# A nanobody against antibiotic biosynthesis monooxygenase

The target was an antibiotic biosynthesis monooxygenase from Actinomycetes.

Target sequence: MNESSAYVQVATIVAKTGDEDAVGRLLSECVAPSRAEAGVLRYDLARSARDPRRFVVYEVYRDRAARDAHRDSEHVQRLIVGDVLKRAETVEIAPFVPVSELV

Starting nanobody, numbered sequentially along the chain: QVQLVESGGGLVQSGDSLRLSCTASGRNHILVLMGWYRQAPGKRRELVADIDYDGSANYADSVKGRFTISRDNTKDTVYLQMNSLKPEDTAVYYCNAAALQDLQTYWGKGTQVTVSS

The predicted pose of the binder on its target:
Amino acid sequence: MNESSAYVQVATIVAKTGDEDAVGRLLSECVAPSRAEAGVLRYDLARSARDPRRFVVYEVYRDRAARDAHRDSEHVQRLIVGDVLKRAETVEIAPFVPVSELV
Amino acid sequence: QVQLVESGGGLVQSGDSLRLSCTASGRNHILVLMGWYRQAPGKRRELVADIDYDGSANYADSVKGRFTISRDNTKDTVYLQMNSLKPEDTAVYYCNAAALQDLQTYWGKGTQVTVSS
Repeated sequence: MNESSAYVQVATIVAKTGDEDAVGRLLSECVAPSRAEAGVLRYDLARSARDPRRFVVYEVYRDRAARDAHRDSEHVQRLIVGDVLKRAETVEIAPFVPVSELV
Repeated sequence: QVQLVESGGGLVQSGDSLRLSCTASGRNHILVLMGWYRQAPGKRRELVADIDYDGSANYADSVKGRFTISRDNTKDTVYLQMNSLKPEDTAVYYCNAAALQDLQTYWGKGTQVTVSS
């Protein structure tokens, strides 16, 4: 893994009340096609153990261009832009710098 | 990089009307969804209404028939016309928007609406 160019981000999604399971399904459906993108090195979804409306996605891309390609992909446009964004109360995406080696 | 500024809140009597507006500024994004949430003291924040870029609106059951959401895409502004206000509509009203380009949501600071009986 080329750590000097890797682009890391964490997305935090809080579903609207009543949309928790639909958001979970849509985010889950996005995992396999995202992992299939050549430039996506890691794409891991978790649901909060304390707040069923809250989800996180840990995302590692080969570089920023790979992250941008992911955003423009058919599955992101259909599942996230077309659906999740309308069912979410909050979506926050923050970049991170690796501190330990990326595995 | 989207800033949302609300206006139009205030103190009114039961049965009155108010119109809220919220204008987005900052780097230009397409706002795929704009809307309003409200939070009363001791209560969870709840959706009031939202409206997508094409004008399709969704409303909470508690406000259907009384509130109308609309948007002006040339001004990046969303409006909430609130008619037949009731004391239970008293809350801080927050503007919310989802941006296409960065896939994130943004929140305003909120505007107080107080409806006295």

Every structure and binding outcome here is a computed prediction, with no experimental measurement behind it.

## D to Y at 52, Q to I at 104

With D to Y at position 52 and Q to I at position 104, the binder was predicted to engage the target far less strongly than the starting design, our current lead. D52, in CDR2, had formed a salt bridge with target K86, while Q104, in CDR3, had hydrogen-bonded to the backbone of target I93. Neither new side chain could replicate those interactions, and no reliable pose emerged.

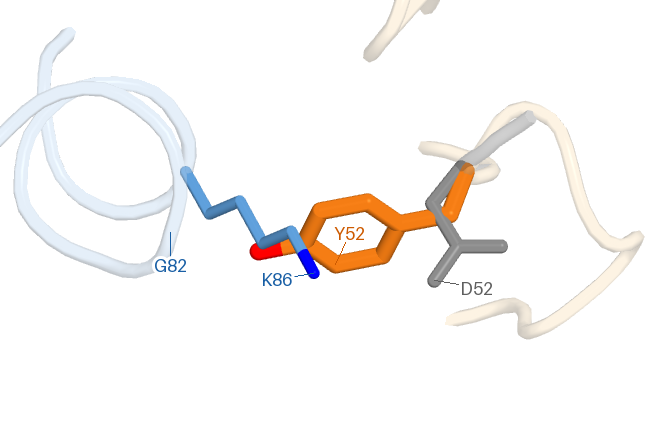
D to Y at position 52, overlaid on the earlier pose near G82 and K86, with the old side chain gray, the new one orange and target residues blue. Each close-up shows one of several predicted models, with close polar atoms joined by dashes; the text counts only contacts that most of the models share.

## L to T at 33, D to A at 52

The variant with L to T at position 33 and D to A at position 52 was predicted to bind worse. In CDR1, T33 still rested against target K86, as the leucine had, but A52 made no lasting contact. The missing salt bridge was a plausible cause, though the smaller threonine may have contributed.

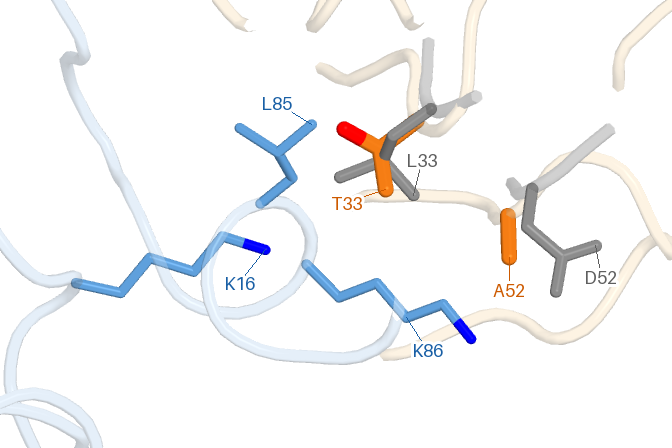
L to T at position 33 and D to A at position 52, with target K16, L85 and K86.

## D to F at 50, D to V at 52

Incorporating D to F at position 50 and D to V at position 52 was predicted to reduce affinity sharply. These CDR2 aspartates had paired with target K16 and K86, respectively. Hydrophobic replacements offered the lysines no countercharge, which may explain why the binder could not be placed with confidence.

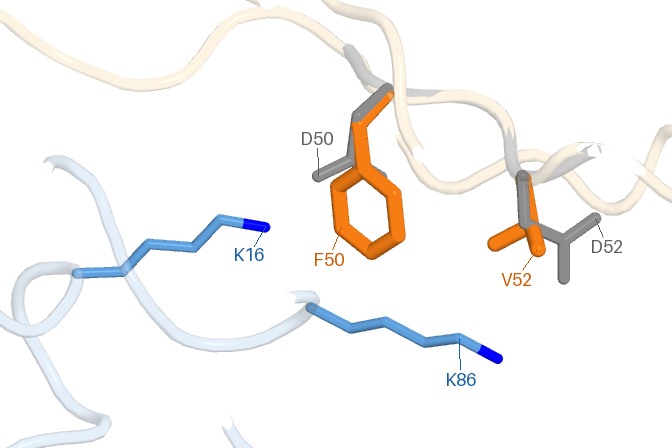
D to F at position 50 and D to V at position 52, overlaid on the earlier pose with target K16 and K86.

## D to F at 52, D to G at 102

Judged against the current lead, D to F at position 52 with D to G at position 102 conferred greatly diminished predicted binding. The pose became uncertain. D102, in CDR3, had only grazed target R71 and I93, so suspicion fell again on the lost bridge to K86, although glycine could also have loosened the loop.

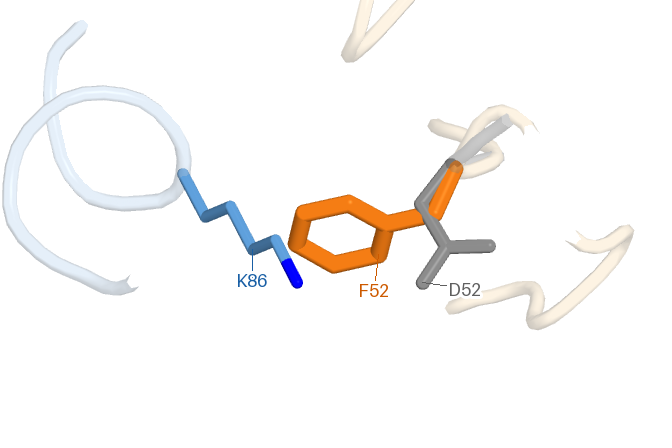
D to F at position 52, overlaid on the earlier pose beside target K86.

## L to A at 100, T to I at 105

With L to A at position 100 and T to I at position 105, predicted engagement intensified greatly. Both sat in CDR3. L100 had leaned on target V81, whereas alanine only brushed V81 and L85. I105 kept threonine's backbone pairing with target V91 and its packing on T90 and V91, gave up another hydrogen bond to V91, and reached A88 and E89.

Nearby, binder W107 gained a hydrogen bond to the target's E89 backbone and packing on T90. Binder Q101 lost its bond to target R71, and Q104 its contact with target E92. Isoleucine is branched like threonine but larger and nonpolar, so it may have seated CDR3 better along the target strand, perhaps helped by the room alanine freed. The two mutations shared the credit, and this design became the current lead.

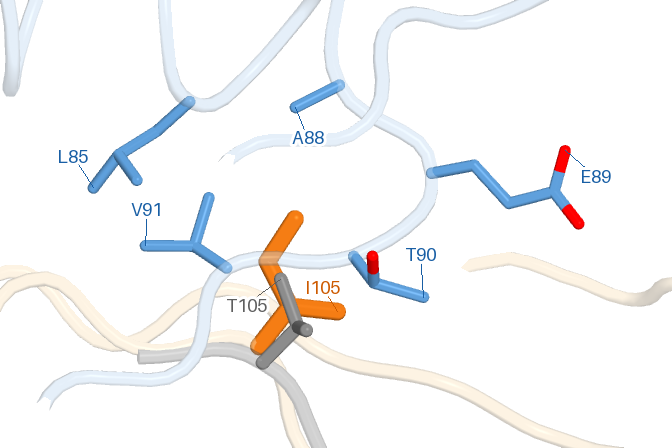
T to I at position 105, with target L85, A88, E89, T90 and V91.

## L to F at 103, Q to I at 104

The design carrying L to F at position 103 and Q to I at position 104 was modelled as engaging far less strongly than the current lead. In CDR3, L103 had lain against the target's helical R71 and I80, while phenylalanine met R71, V76, V81 and I93. But I104 lost the hydrogen bond to target I93, and binder W107 lost its bond to target E89. Broader hydrophobic contact apparently could not make up for those anchors.

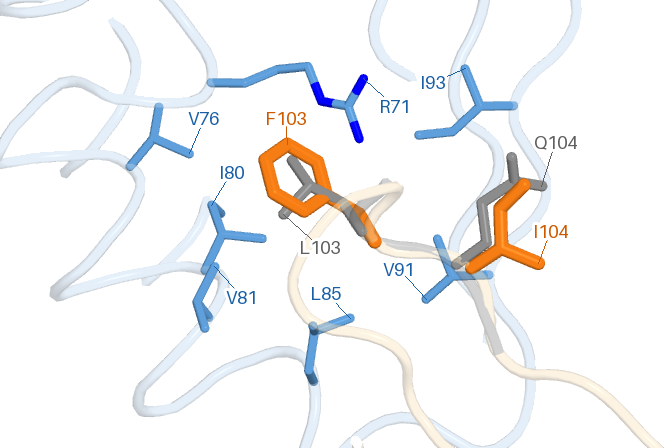
L to F at position 103 and Q to I at position 104, with target R71, V76, I80, V81 and I93.

## Q to R at 104, I to V at 105

The variant with Q to R at position 104 and I to V at position 105 was expected to bind far worse. It had no dependable pose. Arginine may have been too long to reproduce glutamine's bond to target I93, and valine had less surface to lay along the target from A88 to V91.

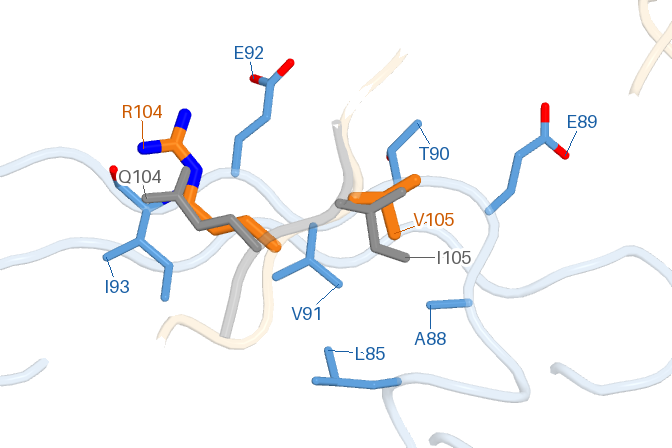
Q to R at position 104 and I to V at position 105, overlaid on the earlier pose along target A88 to I93.

## Q to E at 104, I to M at 105

Introducing Q to E at position 104 and I to M at position 105 was expected to cut affinity steeply. Again the placement was unresolved. Glutamate matches glutamine's shape but cannot donate its hydrogen bond, and it would have put negative charge near target E92. Methionine lacks the branching that may have suited isoleucine to the strand.

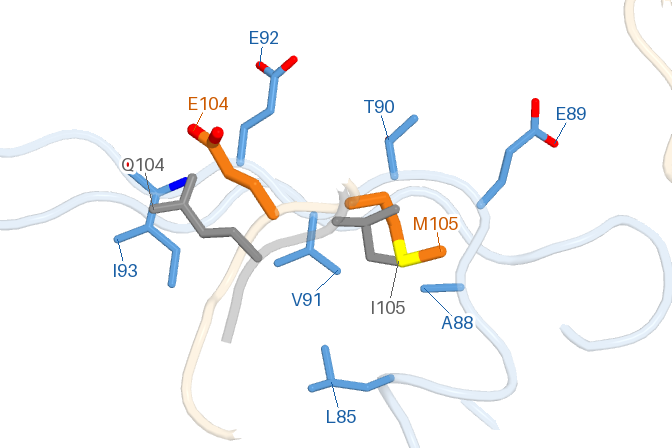
Q to E at position 104 and I to M at position 105, overlaid on the earlier pose along target A88 to I93.

## V to E at 32, Q to V at 104

Relative to the current lead, V to E at position 32 with Q to V at position 104 gave much poorer predicted binding. V32, in CDR1, had nestled against target L85, and glutamate found no steady partner. V104 still touched target I93, without the hydrogen bond. Binder Q101 regained its bond to target R71, while I105 slipped off target E89. Each mutation seemed to mismatch its partner, putting charge beside a leucine or a nonpolar group beside backbone.

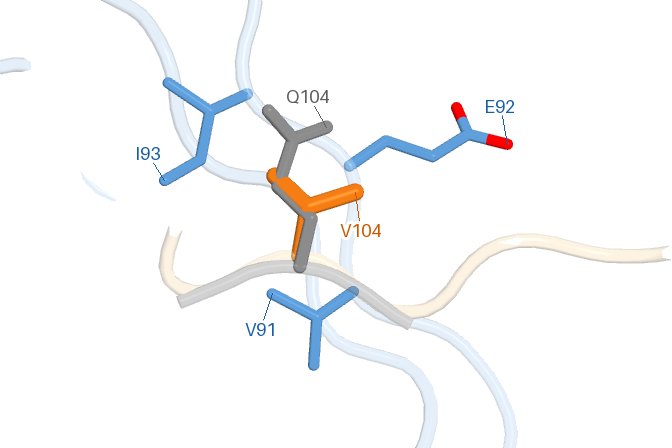
Q to V at position 104, with target V91, E92 and I93.

## Q to S at 104, I to N at 105

With Q to S at position 104 and I to N at position 105, modelled engagement faded a great deal. Serine seemed too short to bond to target I93. N105 hydrogen-bonded to the target backbone at E89 and V91, but lost the backbone-to-backbone pairing and kept packing only on T90, a contact binder W107 lost. Polarity alone did not appear to satisfy this strand.

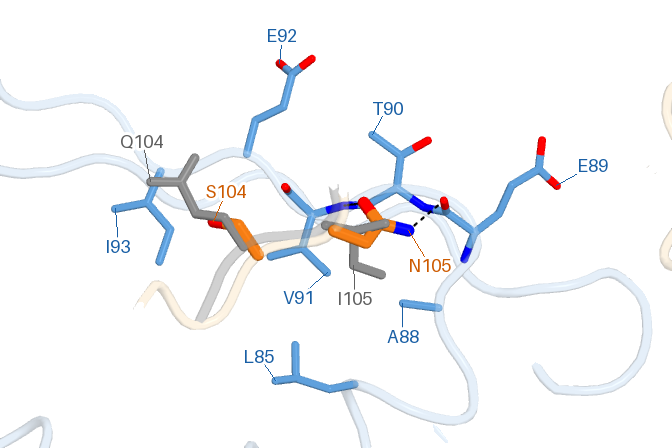
Q to S at position 104 and I to N at position 105, along target A88 to I93.

## L to Q at 33, A to I at 98

The binder with L to Q at position 33 and A to I at position 98 engaged far less strongly than the current lead in the prediction. L33 had covered target K86, and A98, in CDR3, had sat against target L85. No trustworthy pose remained, perhaps because isoleucine crowded that helix or glutamine packed poorly on the lysine's hydrocarbon stem.

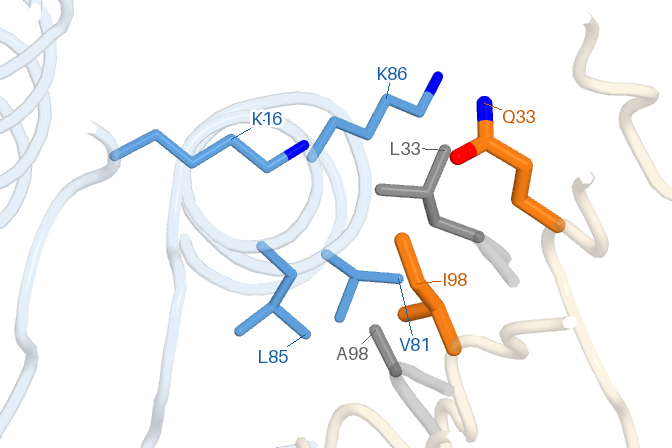
L to Q at position 33 and A to I at position 98, with target K16, V81, L85 and K86.

## L to E at 33, I to W at 105

The variant with L to E at position 33 and I to W at position 105 was computed to bind much worse. Glutamate might in principle have paired with target K86, but no convincing complex formed. Tryptophan may have been too bulky for isoleucine's place against the strand, so the glutamate could not be judged separately.

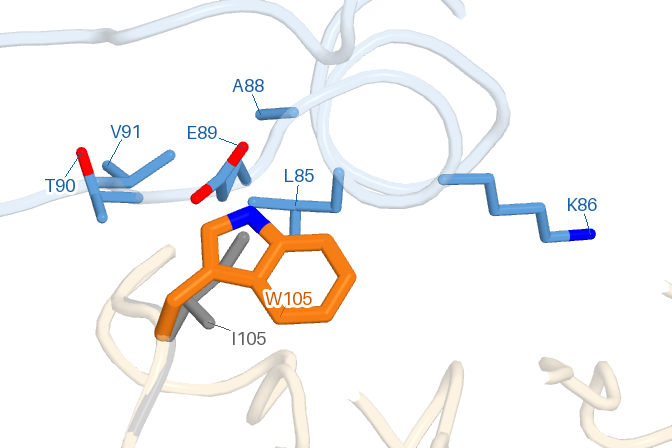
I to W at position 105, overlaid on the earlier pose with target L85, K86 and A88 to V91.

## A to E at 98, L to F at 103

Incorporating A to E at position 98 and L to F at position 103 was predicted to lower affinity severely. The pose was indeterminate. Phenylalanine had been accommodated in an earlier modelled complex, albeit a poorer one, which pointed tentatively to the glutamate, large and charged where alanine had met target L85.

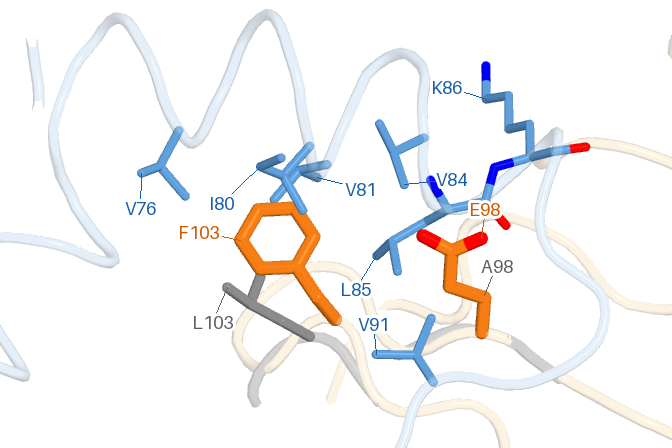
A to E at position 98 and L to F at position 103, overlaid on the earlier pose with target V76, I80, V81 and L85.

## V to L at 32, L to H at 103

Against the current lead, V to L at position 32 with L to H at position 103 conferred far weaker computed binding. The binder had no settled position. Leucine could have overfilled valine's space beside target L85, or the more polar histidine could have suited target I80 poorly.

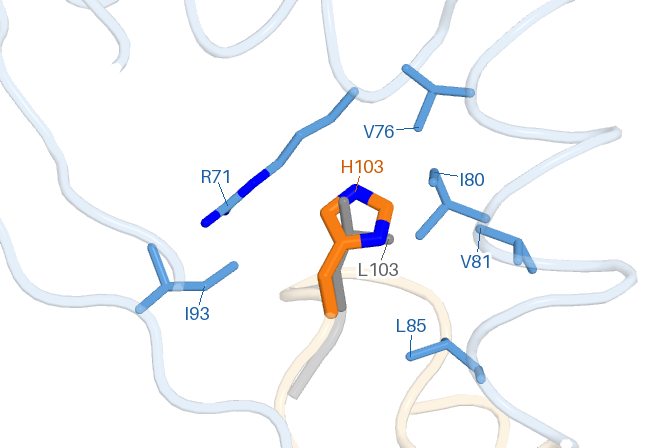
L to H at position 103, overlaid on the earlier pose with target R71, V76, I80 and V81.

## H to F at 29, L to Y at 31

With H to F at position 29 and L to Y at position 31, predicted engagement intensified. Neither CDR1 position held a steady target contact before or after, so the contacts did not explain the gain. The aromatic rings may have steadied the loop carrying binder V32 and L33, but that was conjecture. Both mutations were carried into the current lead.

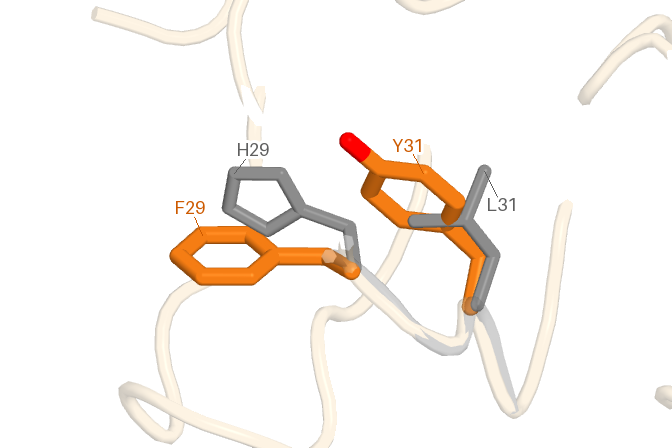
H to F at position 29 and L to Y at position 31, with no target residue close enough to draw.

## A to Q at 98, I to R at 105

The design with A to Q at position 98 and I to R at position 105 was predicted to engage far less strongly than the current lead. Compact nonpolar groups facing target L85, A88, T90 and V91 gave way to long polar ones. That probably spoiled the fit, and no credible pose was found.

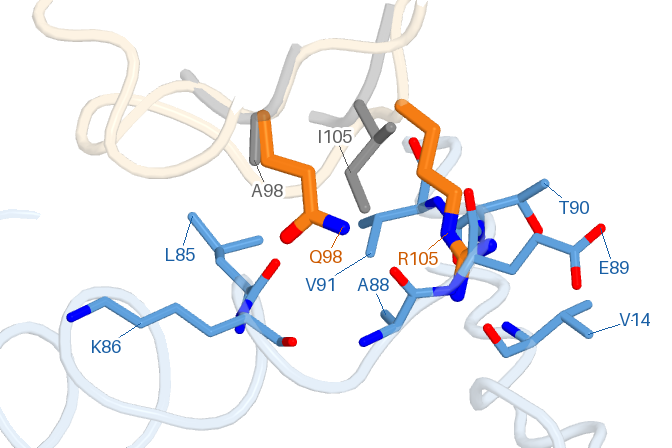
A to Q at position 98 and I to R at position 105, overlaid on the earlier pose with target L85 and A88 to V91.

## N to Y at 96, A to M at 99

The variant with N to Y at position 96 and A to M at position 99 was expected to bind far worse. In CDR3, N96 had only skimmed target E89, and A99 target L85. With larger side chains the pose became uncertain, suggesting that light contact did not mean spare room.

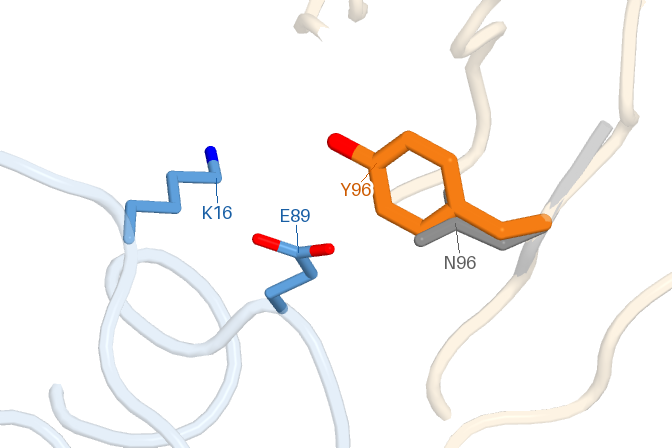
N to Y at position 96, overlaid on the earlier pose with target K16 and E89.

## The final design and the target's preferences

The best design combined H to F at position 29, L to Y at position 31, L to A at position 100 and T to I at position 105. It had a confidently modelled interface and was predicted to bind far better than the start.

Final sequence: QVQLVESGGGLVQSGDSLRLSCTASGRNFIYVLMGWYRQAPGKRRELVADIDYDGSANYADSVKGRFTISRDNTKDTVYLQMNSLKPEDTAVYYCNAAAAQDLQIYWGKGTQVTVSS

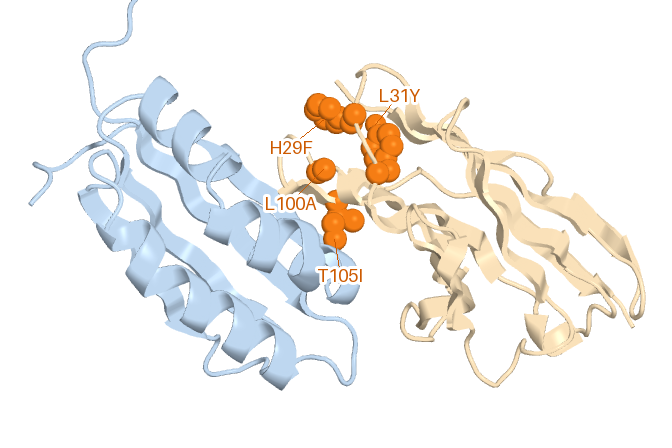
The whole final complex, with the target pale blue, the binder pale orange and side chains that differ from the start as orange spheres.

Mutations always came in pairs, so individual preferences remained inferences. Along the target strand from E89 to I93, the predictions favored a glutamine at binder position 104 to bond with the I93 backbone, and a branched, nonpolar isoleucine at 105 pairing with V91. Framework Y37 and W107 packed against target E89, and binder R45 supplied its countercharge.

Against the target's helical surface, the predictions favored modest nonpolar side chains: binder V32 and A98 on L85, L33 on K86, and L103 on I80, with alanine at 100. They also favored aromatics at 29 and 31, away from direct contact, and keeping both CDR2 aspartates, although only D50's salt bridge to target K16 was evident in the final model.

The changes to avoid, on these predictions, were removing those aspartates, replacing Q104 or I105, adding bulk at binder positions 96, 98, 99 or 103, and placing charge against target L85.